Editing an antibody against a bacterial nucleotidyltransferase substrate binding protein

Our target was a bacterial nucleotidyltransferase substrate binding protein, with this sequence: MSHNERKLTQSVNNLEKSLLRLEEALQEDHQNSLIVDGTIQRFEFTIELFWKSLKRLLQNEGIEANTPKETLKGAYQARWLHDETAWLQMLKDRNETSHTYNERLALEILGNIKDYYPEMKRTFVFLKEKGLF

We started from this antibody Fv, a pair of heavy and light variable domains: VH: DVQLQESGPSLVKPSQTLSLTCSVTGDSITSEIWSWIRKFPGNRLEYMGYVTLMGFTYYNPSLKSRISITRDTSKNQYYLDLNSVTTEDTATYYCANAFGDYWGQGTLVTVSA VL: DIVLTQSPATLSVTPGNSVSLSCRASQSVYDELHWYQQKSHESPRLLIKFANELESGIPSRFSGSGSGTDFTLSINSVETEDFGMYFCQQVRLFPYTFGGGTKLEIK

The predicted pose of the binder on its target:
């Protein structure tokens, strides 16, 4: 197994666990601000692990992508992602969580994450079924 | 094989800035989430902060504005700066990945007049 | 911050016997708890991740159990190389706090 194939396998395993933790967090009572923060953190890890896994998958196909945005666009062009707009919005929201301590924005992003999770899960399952993940 | 090595001063005077370097070999520094962890006398471990795959930083609130973690991808290194140190900052400092399977050997830093 | 309380602080055991080390969290961390071993003058070594997943290269005499707030590290038939410090760490909510440690020593 090549270095990139081992790294992809490790990354996909970490991503799978991160998705499970995000799903669990989304079912918690979000009236508690610590639970809201914890859910956002799970999303942050998940989108970054998804990006890293997709980047490694592109590398295994001989494609270099040097930024998160390039990676998502490349994955969409490869037909690994079906809703490019949703994935680019996930990245935008990920960037926003690093710049804000605003409760209103945190709750808005939390609401968006509830819509993102089904797309993330569907994509993960799709790529596993195709033998890419 | 990924290897981490801490480097920097072993003695720092109070009120100065403690600056440490973690040199990473065996993979690109952008391939992992990297952290700084310290162990105080008496075996208490403290997670200081981390830098994510995309380069975002998160710091333990106990350290507030005193801590800075940065990366230099061209040198494959990441750094800890801890401002305004006191004798309470005497500890062994480790670099590690966030998943905990790669650790540096640790470097003892003593803060003393 | 989530506080992790490890007990006992020190555990004396004769090699060949089995032991259990406890870690209690101040709030649920689900299964997001890791166990480390640290011997004198060495870096921490990951043993168990996510409560019960044995890290590659760790002897099968180590096992983890528990969820929520109560976690156990078990060592079946302790060997002389197992003596040292053991720490739990929660990875549920940043900052990812550690327990105070259990020292495993020869009886």
């Amino acid at each position: 197994m090549s270095h990139n194939e081992r790294k992809l396998t490790q990354s996909v395993n970490n991503l799978e666990k991160s998705l499970l933790r995000l799903e669990e967090a989304l079912q918690e009572d979000h009236q508690n601000s610590l639970i809201v923060d914890g859910t956002i953190q799970r999303f942050e890890f998940t989108i970054e692990l998804f990006w890293k896994s997709l980047k490694r998958l592109l590398q295994n196909e001989g494609i270099e992508a040097n930024t998160p945005k390039e990676t998502l666009k490349g994955a969409y062009q490869a037909r690994w992602l079906h809703d490019e707009t949703a994935w680019l919005q996930m990245l935008k929201d990920r960037n926003e969580t690093s710049h804000t301590y605003n409760e209103r924005l945190a709750l808005e992003i939390l609401g968006n994450i509830k819509d993102y999770y089904p797309e993330m899960k569907r994509t993960f399952v799709f790529l596993k079924e195709k033998g890419l993940f | 094989d990924v290897q981490l090595q801490e480097s920097g001063p072993s003695l720092v005077k109070p009120s100065q800035t403690l600056s440490l370097t973690c040199s990473v070999t065996g993979d690109s520094i952008t391939s992992e989430i990297w952290s700084w962890i310290r162990k105080f006398p008496g075996n208490r471990l403290e997670y200081m902060g981390y830098v994510t795959l995309m380069g975002f930083t998160y710091y333990n609130p106990s350290l507030k504005s005193r801590i800075s973690i940065t990366r230099d991808t061209s040198k494959n290194q990441y750094y800890l700066d801890l401002n305004s140190v006191t004798t309470e900052d005497t500890a062994t400092y480790y670099c590690a990945n966030a998943f905990g399977d790669y650790w540096g050997q640790g470097t003892l830093v003593t803060v003393s007049a | 911050d989530i506080v992790l309380t490890q007990s006992p602080a020190t555990l004396s055991v004769t090699p060949g016997n089995s032991v259990s080390l406890s870690c209690r969290a101040s709030q649920s961390v689900y299964d997001e708890l890791h166990w480390y071993q640290q011997k004198s003058h060495e870096s921490p070594r990951l043993l168990i991740k996510f409560a019960n997943e044995l890290e590659s290269g760790i002897p099968s005499r180590f096992s983890g159990s528990g969820s929520g707030t109560d976690f156990t590290l078990s060592i079946n038939s302790v060997e002389t190389e197992d003596f040292g410090m053991y720490f739990c760490q929660q990875v549920r909510l940043f900052p990812y706090t550690f327990g105070g440690g259990t020292k495993l020593e020869i009886k």

The site lay almost entirely on helices. The heavy chain faced the target's basic K7, K52 and R56, its acidic E44 and E48, and a surface including F45, W51 and R94. The light chain faced K17, R21, E28, Q41 and R42.

Nothing here was measured: every structure and every effect on binding is a prediction. Antibody residues carry H: or L: for their chain and are numbered sequentially along it, while target residues have no prefix. A script chose the edits, and each variant was built on and compared with the best design so far, the baseline.

Variant 1. We began with L:E32->D in CDR-L1, where the glutamate lay against R21 and formed a salt bridge with R42. Versus the baseline, this variant was predicted to be about an equally good binder, and it was not kept. The shorter aspartate gave up the packing on R21 but still reached R42, so the charge probably mattered more than the length.

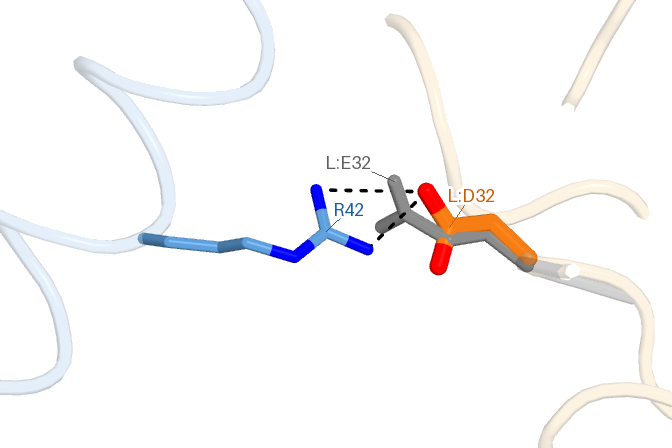
L:E32->D beside R42, with the old binder laid onto the new pose, the old side chain gray, the new one orange and target residues blue. Dashes in these pictures mark polar contacts in a single prediction; some don't hold up in repeat predictions, and the text doesn't count them.

Variant 2. Next came H:F56->L in CDR-H2, where the phenylalanine rested on R94, N95 and S98. The model's output was greatly impaired binding, and the baseline stood. The variant had no reliable docked position, so we could not read its contacts. Leucine is hydrophobic too, but it may lack the broad, flat face needed to cover those residues.

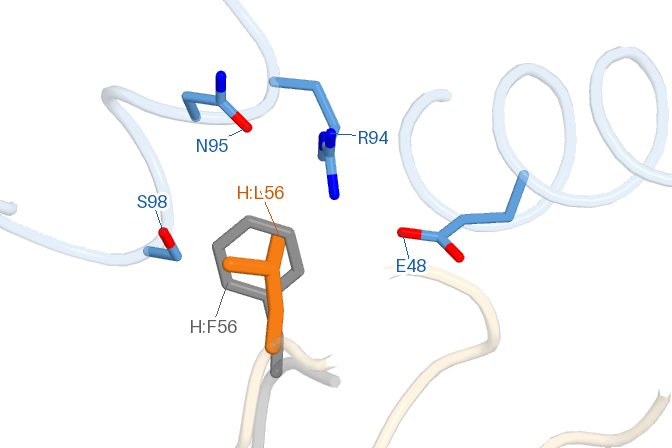
H:F56->L with target residues E48, R94, N95 and S98.

Variant 3. Here we had H:S31->D + H:Y58->R. The serine, in CDR-H1, hydrogen-bonded to R56, and the tyrosine, in CDR-H2, to E44 and R94. When both edits were introduced, what we saw in the prediction was tighter binding, and this became the baseline. H:D31 formed salt bridges with K7, K52 and R56, and H:R58 formed one with E44. Each put an opposite charge where a neutral hydrogen bond had been, a plausible source of the gain, though we could not divide the credit.

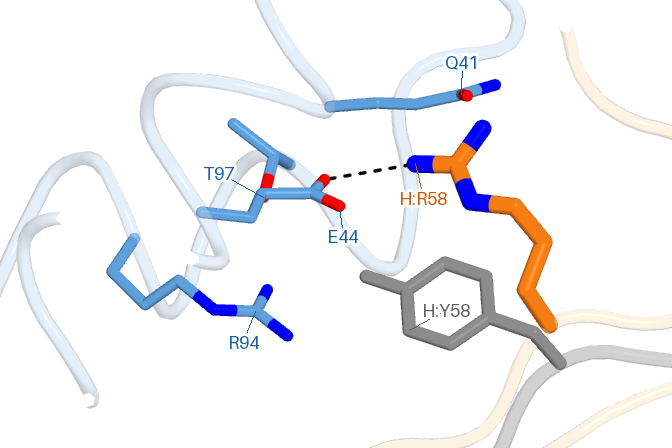
H:Y58->R with target residues Q41, E44, R94 and T97.

Variant 4. This variant was H:F99->W + L:R92->Y, in the two CDR3 loops. The phenylalanine had no consistent partner in this baseline. The arginine had a salt bridge with E28 and a backbone hydrogen bond to R42, but also sat close to R42's positive charge. The pair seemed to help predicted binding, and both edits were carried forward. H:W99 settled against F45, while L:Y92 hydrogen-bonded to E28, touched I35 and kept the backbone bond. Elsewhere, H:R58 gained a salt bridge with D37, and L:V91 lost a backbone bond to R42. Added packing and relief of repulsion could both have contributed.

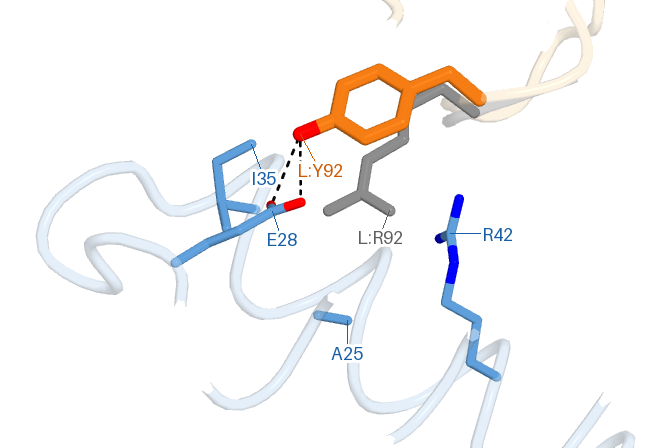
L:R92->Y with target residues A25, E28, I35 and R42.

Variant 5. Then came H:D31->K + H:L53->F. The aspartate paired with K7, K52 and R56; the leucine, in CDR-H2, lay against E48 and L49 and bonded to E48 through its backbone. In silico, affinity declined sharply relative to the baseline, and the pair was dropped. The model could not place this antibody with confidence. Lysine among basic residues was an obvious suspect, and the bulkier ring might have crowded the helix, but this variant could not separate the two.

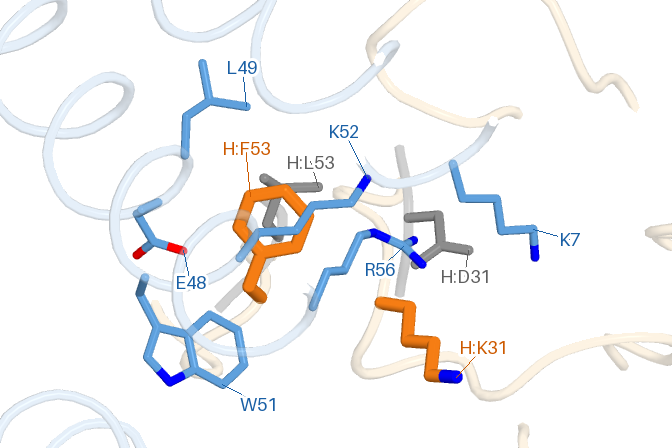
H:L53->F + H:D31->K with target residues K7, E48, L49, W51, K52 and R56.

Variant 6. We moved to H:D27->S + H:F56->K, replacing a CDR-H1 salt bridge to K7 and the ring on R94, N95 and S98. With these engineered in, the target was predicted to find the antibody a far looser partner, so neither was kept. The serine only grazed K7. The lysine lay along E44, T97 and S98, with a salt bridge to E44 and a hydrogen bond to T97, while H:W99 left F45. The new polar contacts apparently could not repay what was lost, although either edit could have borne the cost.

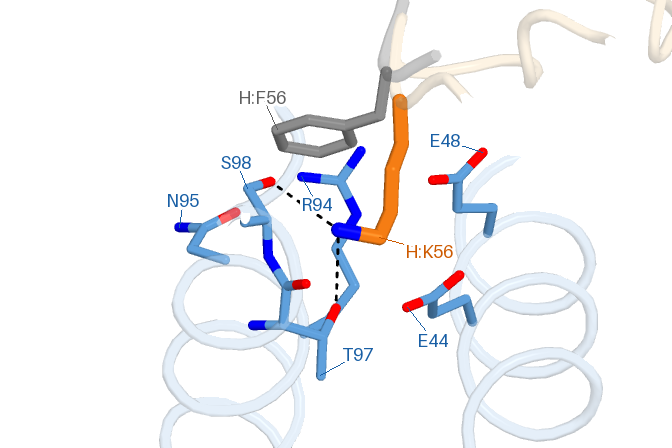
H:F56->K with target residues E44, R94, N95, T97 and S98.

Variant 7. The edits were H:R58->H + L:V91->Y. The arginine bridged D37 and E44 and leaned on Q41, whereas the valine, in CDR-L3, hardly met R42. Versus the baseline, the modelled variant was the weaker binder and was set aside. Histidine, shorter and mostly neutral, just brushed E44 and R94. The tyrosine packed against R21 and made a backbone hydrogen bond with it, but L:D31 and L:F50 lost their hold on R21. Both the missing positive charge and this reshuffling were possible causes.

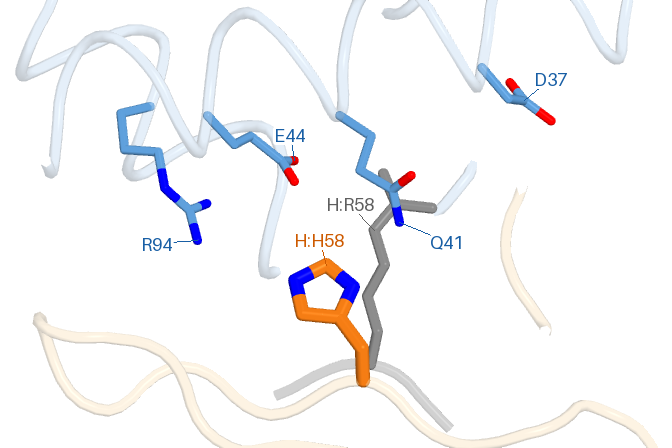
H:R58->H with target residues D37, Q41, E44 and R94.

Variant 8. In CDR-H2 we had H:M54->K + H:F56->T. The methionine nestled against E48, W51, P68 and L91, with a backbone bond to E48, and the phenylalanine covered R94, N95 and S98. The model returned severely impaired binding, leaving the baseline in place. No trustworthy complex emerged. Putting a charge into largely nonpolar surroundings and shrinking the ring to a threonine could each have been costly.

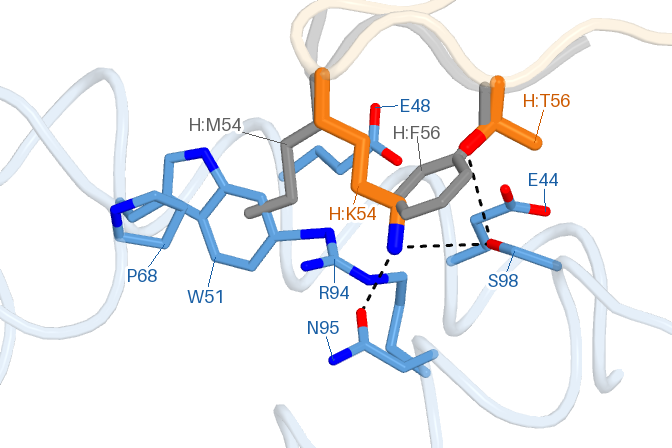
H:M54->K + H:F56->T with target residues E48, W51, P68, R94, N95 and S98.

Variant 9. Now H:D31->K came alone, replacing the aspartate that bridged K7, K52 and R56. When it was introduced, we saw much looser computed binding, and it was discarded. The lysine made a backbone hydrogen bond to K52, but its charge sat near those of K7 and R56, and H:W99 shifted from F45 to N14. Attraction had most likely turned into repulsion. This edit could have accounted for variant 5 by itself, which left H:L53->F unjudged.

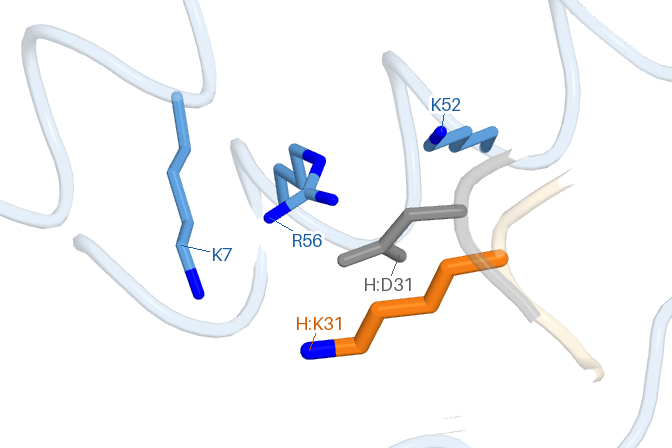
H:D31->K with target residues K7, K52 and R56.

Variant 10. L:E32->D returned on the newer baseline, where the glutamate touched R21, paired with R42 and lay near the like-charged E24. The edit seemed to matter little for predicted binding and was not adopted. Aspartate bridged both R21 and R42 and avoided E24, but H:R58 lost D37 and L:Y96 lost its hydrogen bond to Q41. Gains and losses may have cancelled; once again, either acid served.

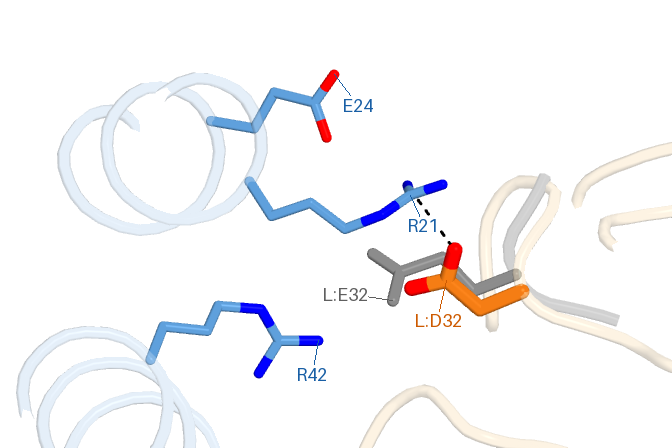
L:E32->D with target residues R21, E24 and R42.

Variant 11. Next was L:E32->D + L:Y92->R. The glutamate sat among R21, E24 and R42, while the tyrosine bonded to E28, touched I35 and made a backbone bond to R42. In silico, affinity fell below that of the baseline, which we retained. The aspartate again bridged R21 and R42. The arginine recovered its salt bridge with E28, but lacked the I35 contact and brought positive charge back beside R42. Since the aspartate alone had changed little, the arginine was the likely cause, suggesting that a salt bridge can be a poor bargain next to a like charge.

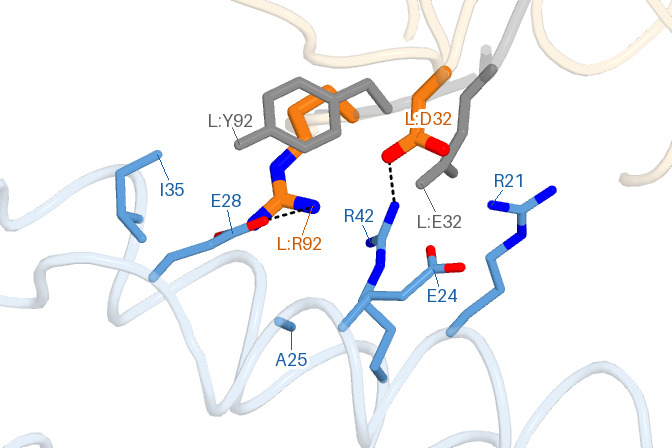
L:Y92->R + L:E32->D with target residues R21, E24, E28, I35 and R42.

Variant 12. This time we had H:T52->N + L:Y92->R. The CDR-H2 threonine hydrogen-bonded to E48, and the tyrosine engaged E28, I35 and R42. Engineered this way, the antibody was expected to be a much looser partner for the target, and we left it behind. Its placement was too uncertain to show contacts. The drop exceeded that of variant 11, hinting that asparagine fitted poorly beside E48, but it was never tested alone.

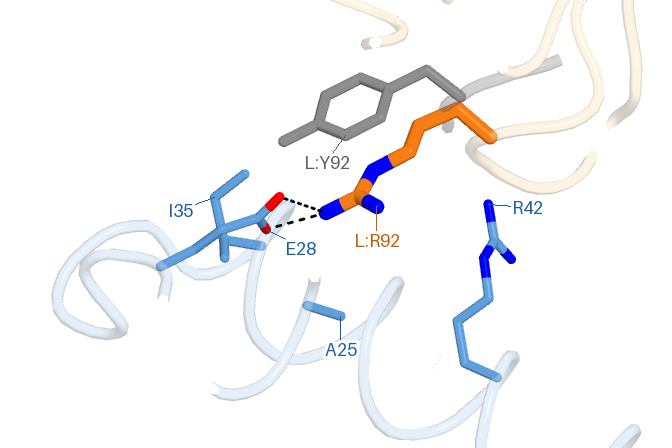
L:Y92->R with target residues A25, E28, I35 and R42.

Variant 13. H:F56->L was tried again on the current baseline, with the ring still lying on R94, N95 and S98. Versus that baseline, the variant was predicted to be by far the weaker binder and was not kept. This time we could see the leucine, which touched E44 in place of the ring's partners. H:L53 also lost its packing on E48, and H:W99 on F45. The ring probably helped seat the surrounding loops, consistent with the large drop in every variant that replaced it.

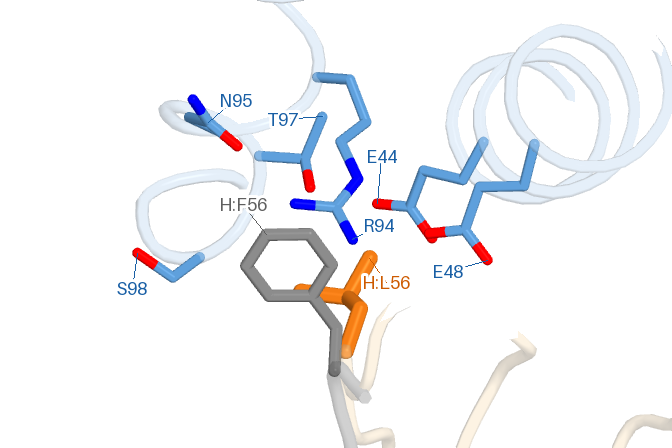
H:F56->L with target residues E44, R94, N95 and S98.

Variant 14. We turned to L:L93->I in CDR-L3, where the leucine rested on L34. The model reported essentially unaltered binding, so the baseline stayed. Isoleucine rested on L34 too, suggesting that this hydrophobic contact tolerated either branching pattern. H:R58 again let go of D37, with no evident net penalty.

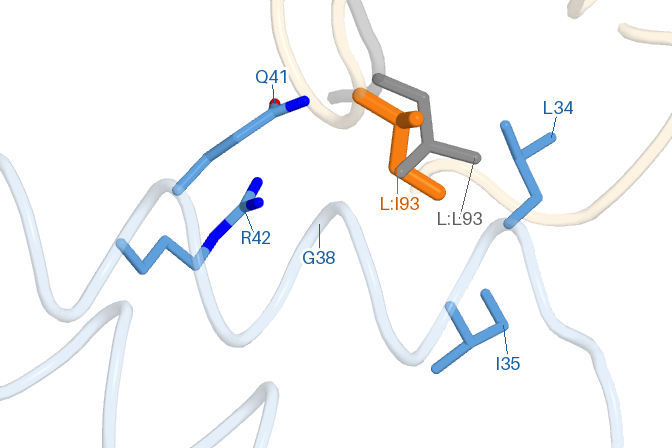
L:L93->I with target residues L34, I35, G38, Q41 and R42.

Variant 15. Next door, L:F94->S replaced a ring that only skimmed Q41. With serine introduced, we saw roughly steady binding in the model, and the edit was not taken up. The serine made a backbone hydrogen bond to Q41, while L:Y96 lost its bond to Q41 and H:W99 its contact with F45. Unlike H:F56, this ring had covered little of the target, which may explain why it was dispensable.

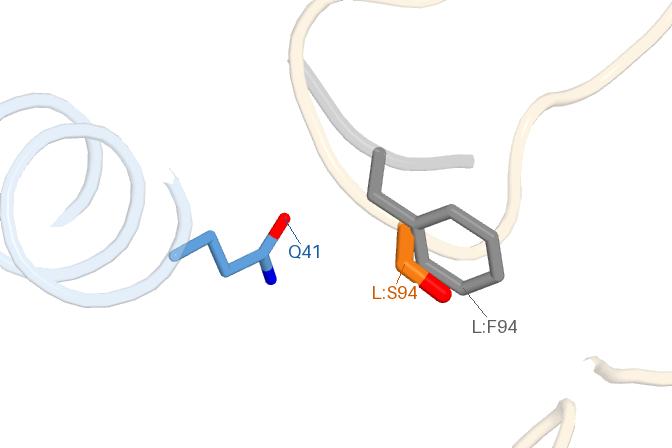
L:F94->S beside target residue Q41.

Variant 16. Also in CDR-L3, L:Y96->W replaced a tyrosine that hydrogen-bonded to Q41. The edit seemed to help modelled binding and was kept. Tryptophan gave up that bond and packed against F45. Covering a hydrophobic ring with the larger indole was probably worth more than a hydrogen bond that had already vanished in variants 10, 14 and 15 with little net effect.

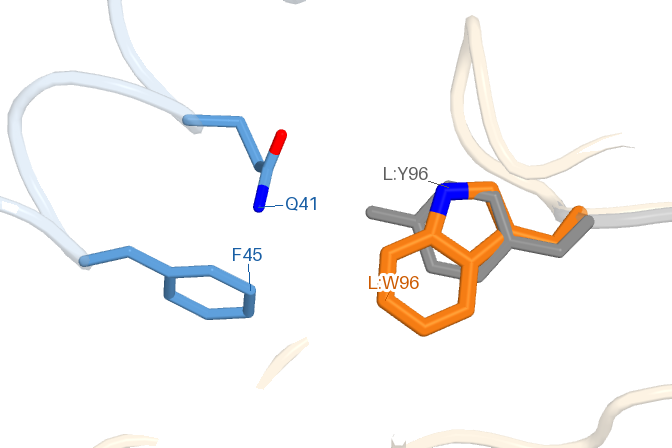
L:Y96->W with target residues Q41 and F45.

The best design overall was variant 16, carrying H:S31->D + H:Y58->R + H:F99->W + L:R92->Y + L:Y96->W. It had a confidently modelled interface and was predicted to bind far better than the starting antibody. Its sequence was: VH: DVQLQESGPSLVKPSQTLSLTCSVTGDSITDEIWSWIRKFPGNRLEYMGYVTLMGFTRYNPSLKSRISITRDTSKNQYYLDLNSVTTEDTATYYCANAWGDYWGQGTLVTVSA VL: DIVLTQSPATLSVTPGNSVSLSCRASQSVYDELHWYQQKSHESPRLLIKFANELESGIPSRFSGSGSGTDFTLSINSVETEDFGMYFCQQVYLFPWTFGGGTKLEIK

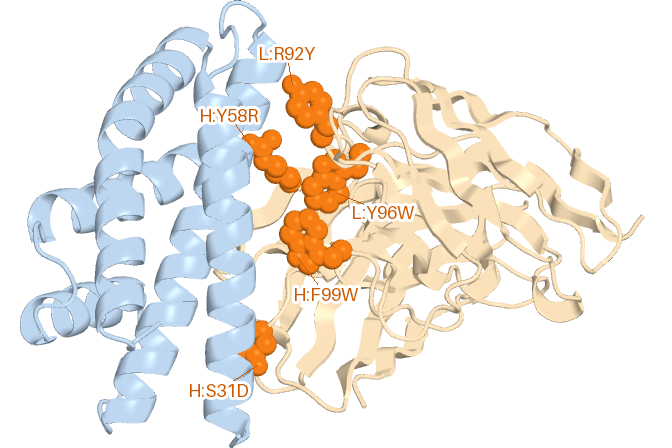
The whole final complex, with the target pale blue, the binder pale orange and side chains that differ from the start as orange spheres.

So what did this target want from a binder? The predictions favored an acid at H:31, facing K7, K52 and R56, and a broad aromatic ring at H:56, over R94, N95 and S98. They favored tryptophan at L:96 against F45, which H:I33, H:Y50 and H:W99 also surrounded, and tyrosine over arginine at L:92, beside E28 and R42. The best design also had arginine at H:58 for D37 and E44, an acid at H:27 for K7, and H:T52, H:L53 and H:M54 around E48, although none of these, nor H:W99, was edited alone.

There was room for either acid at L:32, either leucine or isoleucine at L:93, and a small residue at L:94. What the predictions advised against was positive charge at H:31 or L:92, near the target's own basic residues, and giving up the ring at H:56, even for another hydrophobic side chain.